The target is the bacterial putative cysteine-rich protein YhjQ.

Target sequence: MSHEKYQSCIEICQACAVVCEHCTSACLNEQDIQALKRCLQLNRDCADMCILAANLMARGSQFAVQICALCADICKACGDECDKHKHMEHCRRCAEACYRCEEECRKMTKAAKAA

Starting nanobody (numbered sequentially, not by an antibody scheme): QVQLVESGGGLVQPGGSLRLSCAASGSISDYSLMGWYRQAPGKQRELVAHILRSGYTLYADSVKGRFTISRDNAKNTVYLQMNSLKPEDTAVYYCNELSVKPRGGSRRRFSITMSWGQGTQVTVSS

Computed backbone of the complex, before any changes:
Amino acid sequence: MSHEKYQSCIEICQACAVVCEHCTSACLNEQDIQALKRCLQLNRDCADMCILAANLMARGSQFAVQICALCADICKACGDECDKHKHMEHCRRCAEACYRCEEECRKMTKAAKAA
Amino acid sequence: QVQLVESGGGLVQPGGSLRLSCAASGSISDYSLMGWYRQAPGKQRELVAHILRSGYTLYADSVKGRFTISRDNAKNTVYLQMNSLKPEDTAVYYCNELSVKPRGGSRRRFSITMSWGQGTQVTVSS
């Protein structure tokens, strides 16, 4: 089954999406939301991309490898932005989840042959 | 929508080199990658290489060490340097752009689009 091949990456992407959504909600409760505008934008894009990648991997889509490669780039960008705000626990956890997801996505795309 | 224009194909002897170029124009997504596919007669189109805007690359095993993909983000142009060419590299080479964009209107979802060039012939012979 195609999803068994990608199972580790699917689970990491799903977990990352949940953390990014939680971070979005937590950021909206902060006093200085203007300082978090880029963090909010990247959190939402990262969460959406991680779910897209997980779903494509799960159903063996011909796009899975390329979308996972893009997901890795977005996870890096989101992780870097959240890391600037790591004094807030939700941003620190989000950065860690994004970097873990980036690593797993890079590993998966390096192992993949052209589909 | 993205328009892709390839150039640089031709006839070359085994062991020779060619450099393909692909210029992209139009509405280019921040979340996109470009690459090269090839299709030999009687075979399915296969990925040769792709490159992200970040510079990360992926290569088919059959071309690793011989081909190099690069990009100039300012020109939205991607290059494929093909060295140590073999007869089995003979194919039509297609530039490709894959992009992910938020859907407009009332829904926030991504859509996936692929754009293709018309192809450029590479022939490695005698």

All structures and binding effects described here are computed predictions, not measurements.

## Round 1: L52I+S54F

L52I+S54F is predicted to impair binding severely. In the starting design, the binder's CDR2 rests Leu52 against target Ala69, Leu70 and Asp73, while Ser54 hydrogen-bonds to that same aspartate. The variant has no reliable docked position. Phenylalanine cannot supply the hydrogen bond and isoleucine branches closer to the backbone, so either could contribute. The starting design remains the incumbent.

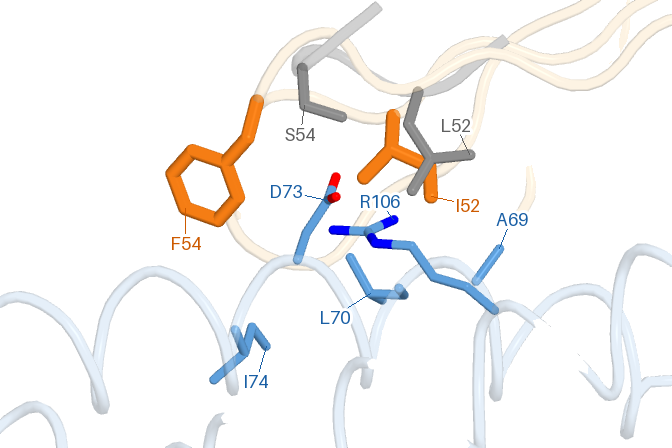
L52I+S54F near target Ala69, Leu70 and Asp73, with old side chains in gray, new ones in orange and target residues in blue. The close-ups each come from a single predicted structure, whose polar contacts are dashed; the text goes by what most predictions agree on, which may be fewer bonds.

## Round 2: S54D

The S54D form is predicted to grip the target far less tightly than the incumbent, and is dropped. Serine's hydroxyl can donate a hydrogen bond to target Asp73, whereas aspartate would set one negative charge against another. That lost bond and likely repulsion may explain why no convincing complex emerges.

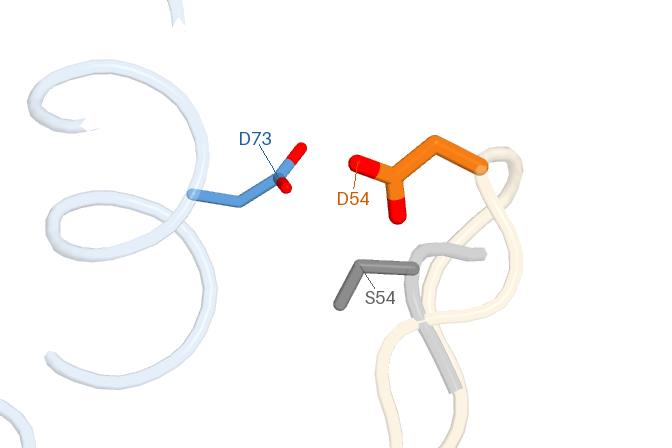
S54D beside target Asp73.

## Round 3: Y56P+L58Y

The Y56P+L58Y variant is modelled as engaging the target far more weakly than the incumbent. In CDR2, Tyr56 lies against target Arg106, and Leu58 only grazes target Val65 and Thr109. Proline removes the aromatic face and constrains the backbone, while tyrosine adds bulk at 58. Docking becomes uncertain, with neither edit separately to blame, and both are discarded.

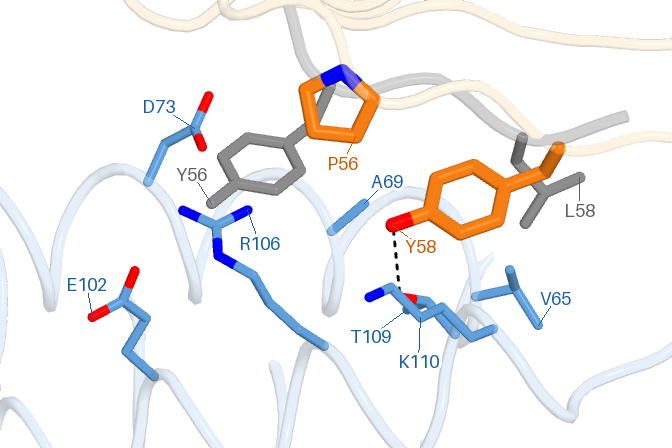
Y56P+L58Y with target residues including Val65, Arg106 and Thr109.

## Round 4: L52K

Predicted binding under L52K is greatly impaired. Lysine might seem a natural partner for target Asp73, but the leucine it replaces also covers nonpolar Ala69 and Leu70. No dependable binding arrangement appears, suggesting that a possible charge pair cannot replace leucine's fit. The binder keeps Leu52.

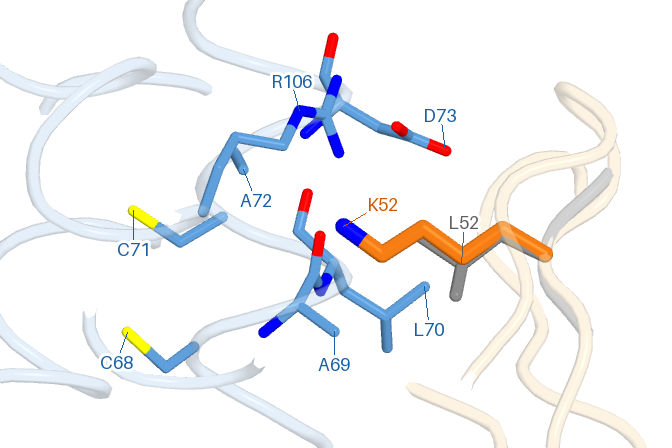
L52K laid onto the earlier design's pose, near target Ala69, Leu70 and Asp73.

## Round 5: L52I+F110Y

The L52I+F110Y variant is expected to bind far less avidly than the incumbent. Phe110 in CDR3 sits against Asp48, Met49 and Leu52 of the target, where an added hydroxyl might lack room or a partner. Isoleucine again reshapes the binder's position 52. Both edits look conservative, yet together they leave the complex unresolved, and neither is kept.

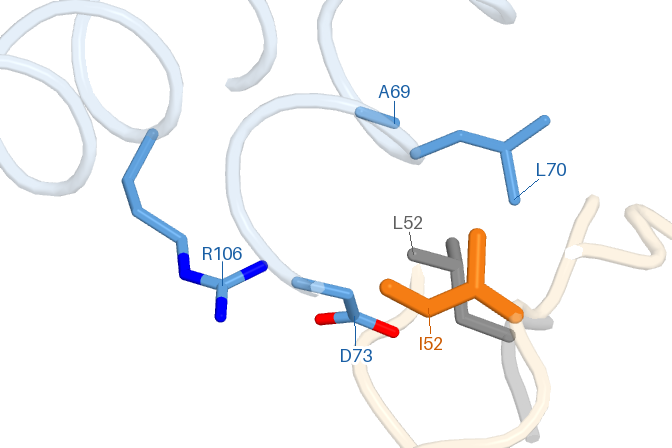
L52I laid onto the earlier design's pose, near target Ala69, Leu70 and Asp73.

## Round 6: M114Q

In the M114Q variant, predicted recognition of the target is better. Methionine at this CDR3 position leans on target Phe63, and glutamine does the same. A polar side chain of similar length may suit a partly exposed site, though the unchanged contact does not explain the gain. This variant becomes the incumbent.

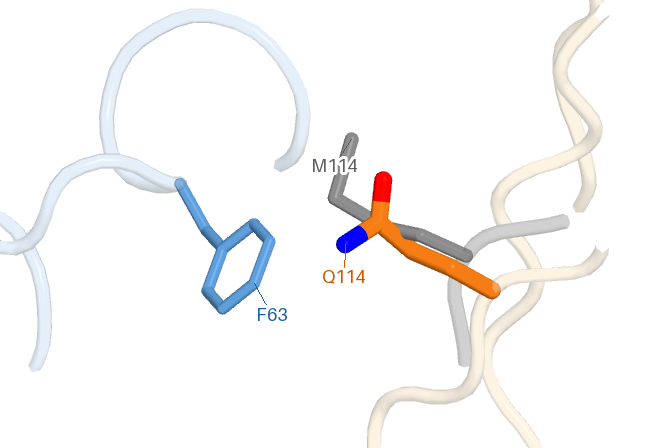
M114Q beside target Phe63.

## Round 7: L33W

L33W is predicted to weaken binding sharply. Leu33 in CDR1 nestles against target Gln66 and Leu70, which also meet other binder side chains. Tryptophan is probably too large for this shared space, and the variant finds no credible placement. Leu33 stays.

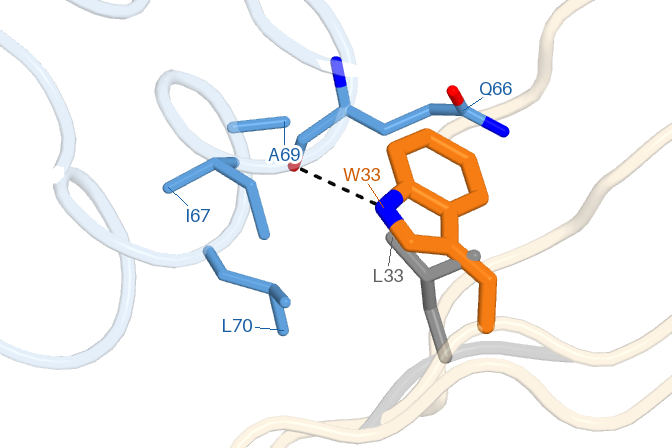
L33W near target Gln66, Ile67, Ala69 and Leu70.

## Round 8: R108Y+I112Y

The R108Y+I112Y form has a much weaker predicted grip than the incumbent. In the incumbent's CDR3, Arg108 only brushes target Asp48, while Ile112 fits against hydrophobic Phe63 and Ile67. The tyrosines remove a positive charge near an acid and put a larger, more polar group on a greasy patch. Either might account for the uncertain docking, and the pair is rejected.

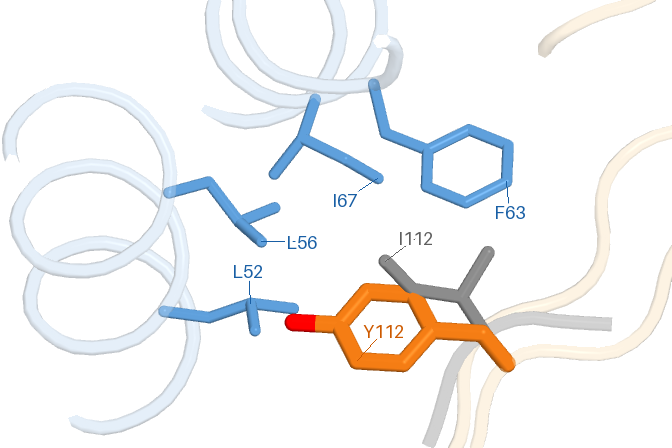
I112Y laid onto the earlier design's pose, near target Leu52, Leu56, Phe63 and Ile67.

## Round 9: K101R+R109G

The K101R+R109G variant is computed to engage the target more strongly than the incumbent. Neither original CDR3 residue makes a lasting contact. Arg101 makes none either, and Gly109 just reaches target Asp48.

The clearer change is next door: binder Arg108 gains a salt bridge to target Glu21 and settles against Asp48, although it also approaches the like-charged Arg44. Glycine may let the loop bend to position Arg108, but the edits arrive together and cannot be credited separately. Both join Gln114 in the new incumbent.

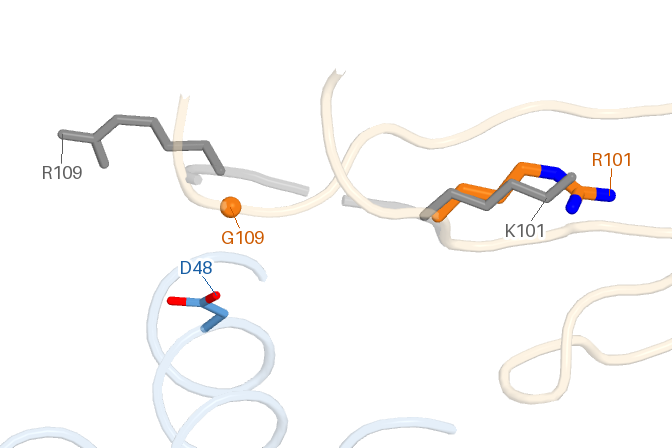
K101R+R109G with target Asp48.

## Round 10: Y56N+L98G

Under Y56N+L98G, modelled binding is heavily impaired. Asparagine takes away the ring that meets target Arg106, and glycine deletes the CDR3 side chain that rests on target Phe63 and Gln66. Losing surface at both sites plausibly explains the absence of a trustworthy complex. The incumbent stands.

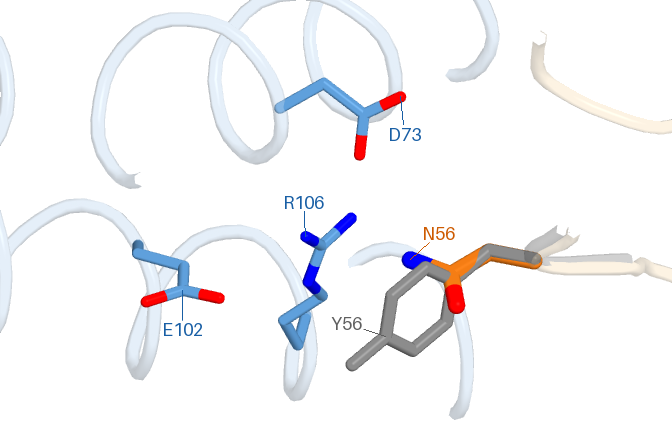
Y56N laid onto the earlier design's pose, near target Asp73, Glu102 and Arg106.

## Round 11: L98N

The L98N variant is predicted to bind much less avidly than the incumbent. Asparagine is close to leucine in size, but brings a polar amide to the contact with target Phe63 and Gln66. This edit alone leaves docking unsettled, which suggests that the site needs nonpolar surface. Leu98 is retained.

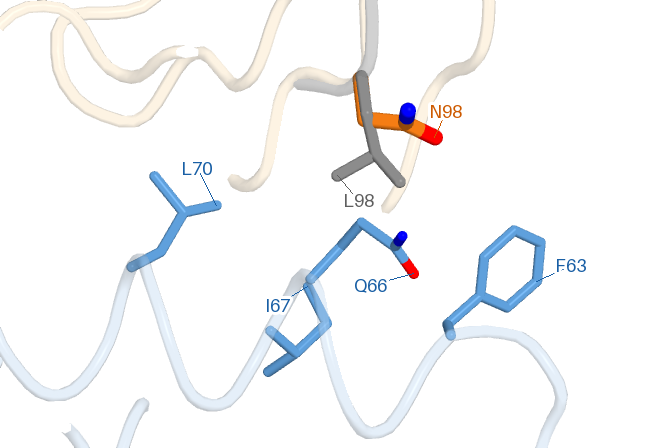
L98N laid onto the earlier design's pose, near target Phe63, Gln66, Ile67 and Leu70.

## Round 12: S32G

In the S32G variant, computed recognition is poorer. Serine and glycine at this CDR1 position both make only glancing contact with target Leu70, so the contacts offer no explanation. Glycine may loosen the backbone between the binder's contacting residues Tyr31 and Leu33. The edit is not kept.

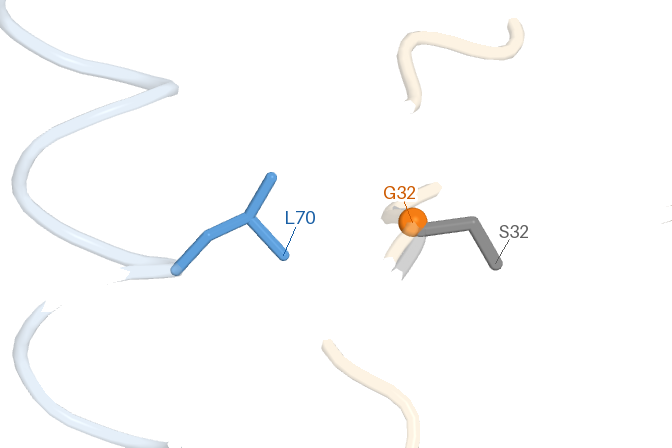
S32G near target Leu70.

## Round 13: T113S

T113S leaves predicted binding about where it is. Neither threonine nor serine at this CDR3 position holds a contact with the target, consistent with the lost methyl group mattering little. The incumbent keeps Thr113.

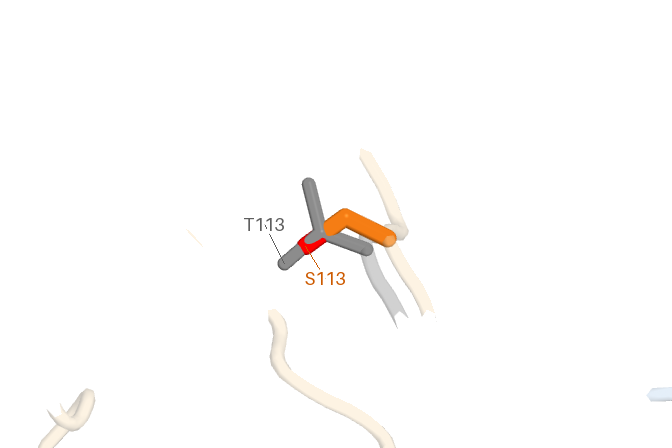
T113S, with no target residue close enough to be drawn.

## Round 14: L52F

The L52F form is expected to hold the target far less tightly than the incumbent, and is set aside. Phenylalanine preserves hydrophobicity but brings a broad, rigid ring to target Ala69, Leu70 and Asp73, and no well-defined complex results. Taken with L52K, this suggests that the site depends on leucine's shape as well as its nonpolar character.

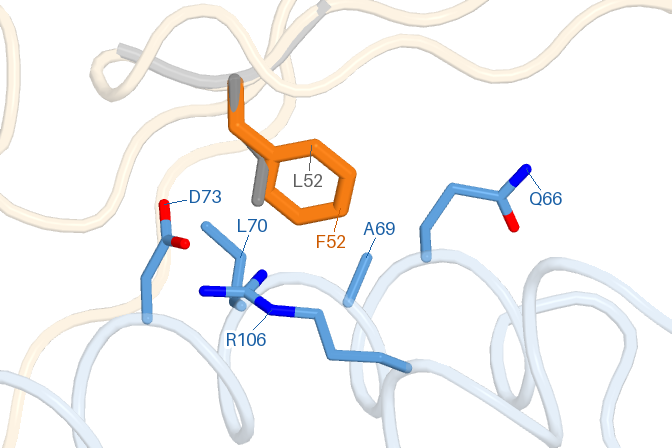
L52F laid onto the earlier design's pose, near target Ala69, Leu70 and Asp73.

## Round 15: G109A

The G109A variant is modelled as engaging the target less strongly than the incumbent. Alanine skims target Asp48 just as glycine does. Binder Arg108 loses its close approach to target Arg44, which by charge alone should help, so the contacts do not explain the decline. The loop may need a backbone conformation that glycine adopts more easily. Gly109 stays.

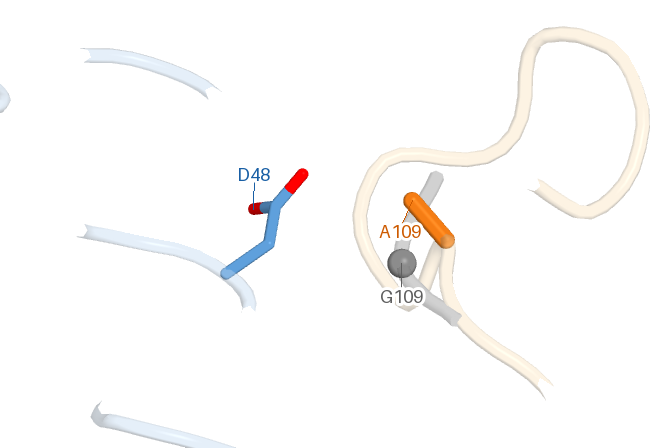
G109A beside target Asp48.

## Round 16: D30R+T113S

Predicted binding under D30R+T113S is roughly preserved. Asp30 in CDR1 has no persistent target contact, and arginine there only grazes target Asp45, without forming a salt bridge. Position 113 again stays clear of the target. An opposite charge at the rim seems to add little without a firm pairing, and the incumbent is unchanged.

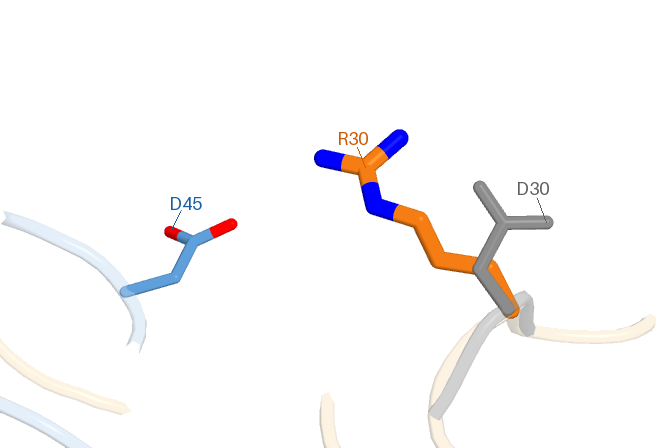
D30R near target Asp45.

## Round 17: L52V+Y56W

The L52V+Y56W variant is predicted to bind far less avidly than the incumbent, though its contacts can still be read. The shorter valine keeps target Ala69 and Asp73 but loses Leu70. Tryptophan keeps target Arg106 and also reaches Lys110. The lost hydrophobic contact may outweigh that extra reach, but tryptophan could carry its own cost. Neither edit is adopted.

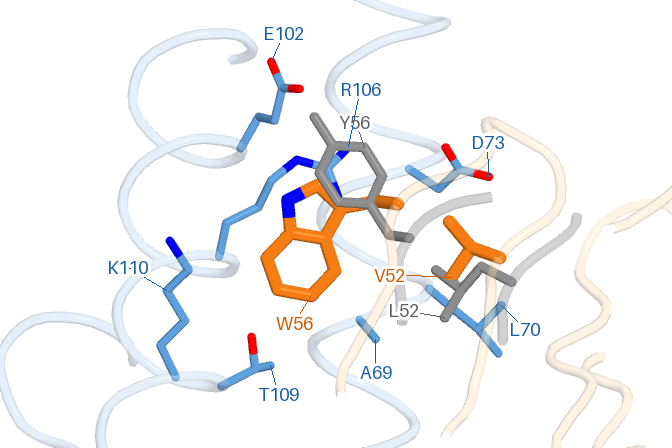
L52V+Y56W with target residues including Ala69, Leu70, Asp73, Arg106 and Lys110.

## The final design

The best design overall is the round 9 incumbent, carrying K101R+R109G+M114Q. Its predicted binding is far better than that of the start, and its interface is modelled with confidence.

Final sequence: QVQLVESGGGLVQPGGSLRLSCAASGSISDYSLMGWYRQAPGKQRELVAHILRSGYTLYADSVKGRFTISRDNAKNTVYLQMNSLKPEDTAVYYCNELSVRPRGGSRRGFSITQSWGQGTQVTVSS

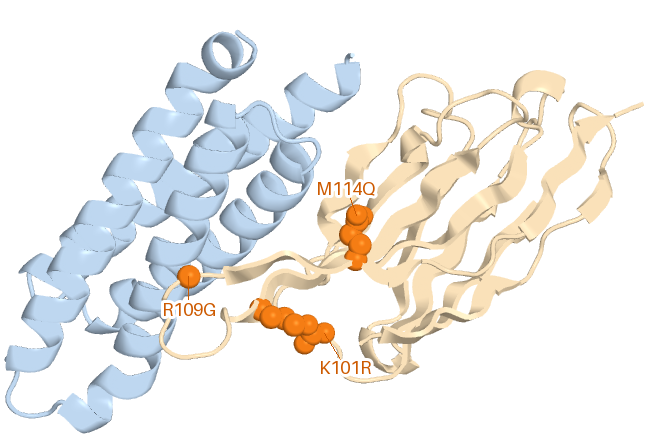
The whole final complex, with the target in pale blue, the binder in pale orange and side chains that differ from the start as orange spheres.

## What the target wants

The predictions favor closely fitted nonpolar side chains along the target's helical surface from Phe63 to Leu70. Binder Leu33 and Leu52 cover Leu70, Leu98 meets Phe63 and Gln66, and Ile112 meets Phe63, Ile67 and the target's Leu52. Single edits argue against tryptophan at binder position 33, lysine or phenylalanine at 52, and asparagine at 98. Position 114 also touches Phe63, but there glutamine is favored over methionine.

Target acids are met by hydrogen-bond donors and positive charge. Binder Ser54 bonds to Asp73, where a facing aspartate is best avoided. Binder Tyr31 bonds to Asp45, and Arg108 forms salt bridges with Glu21 and Asp48 in the final model. Glycine is preferred to alanine at 109, and serine to glycine at 32, perhaps for reasons of loop shape.

Binder Tyr56 lies on target Arg106, and Phe110 on Asp45, Asp48 and Met49. Both aromatics are reasonable to keep, although they, like Arg108 and Ile112, are changed only in paired edits. Binder positions 30 and 113 appear tolerant of the edits tried. Overall, the predictions favor leaving the fitted leucines and the Asp73 hydrogen bond intact, and seeking gains around the CDR3 contacts.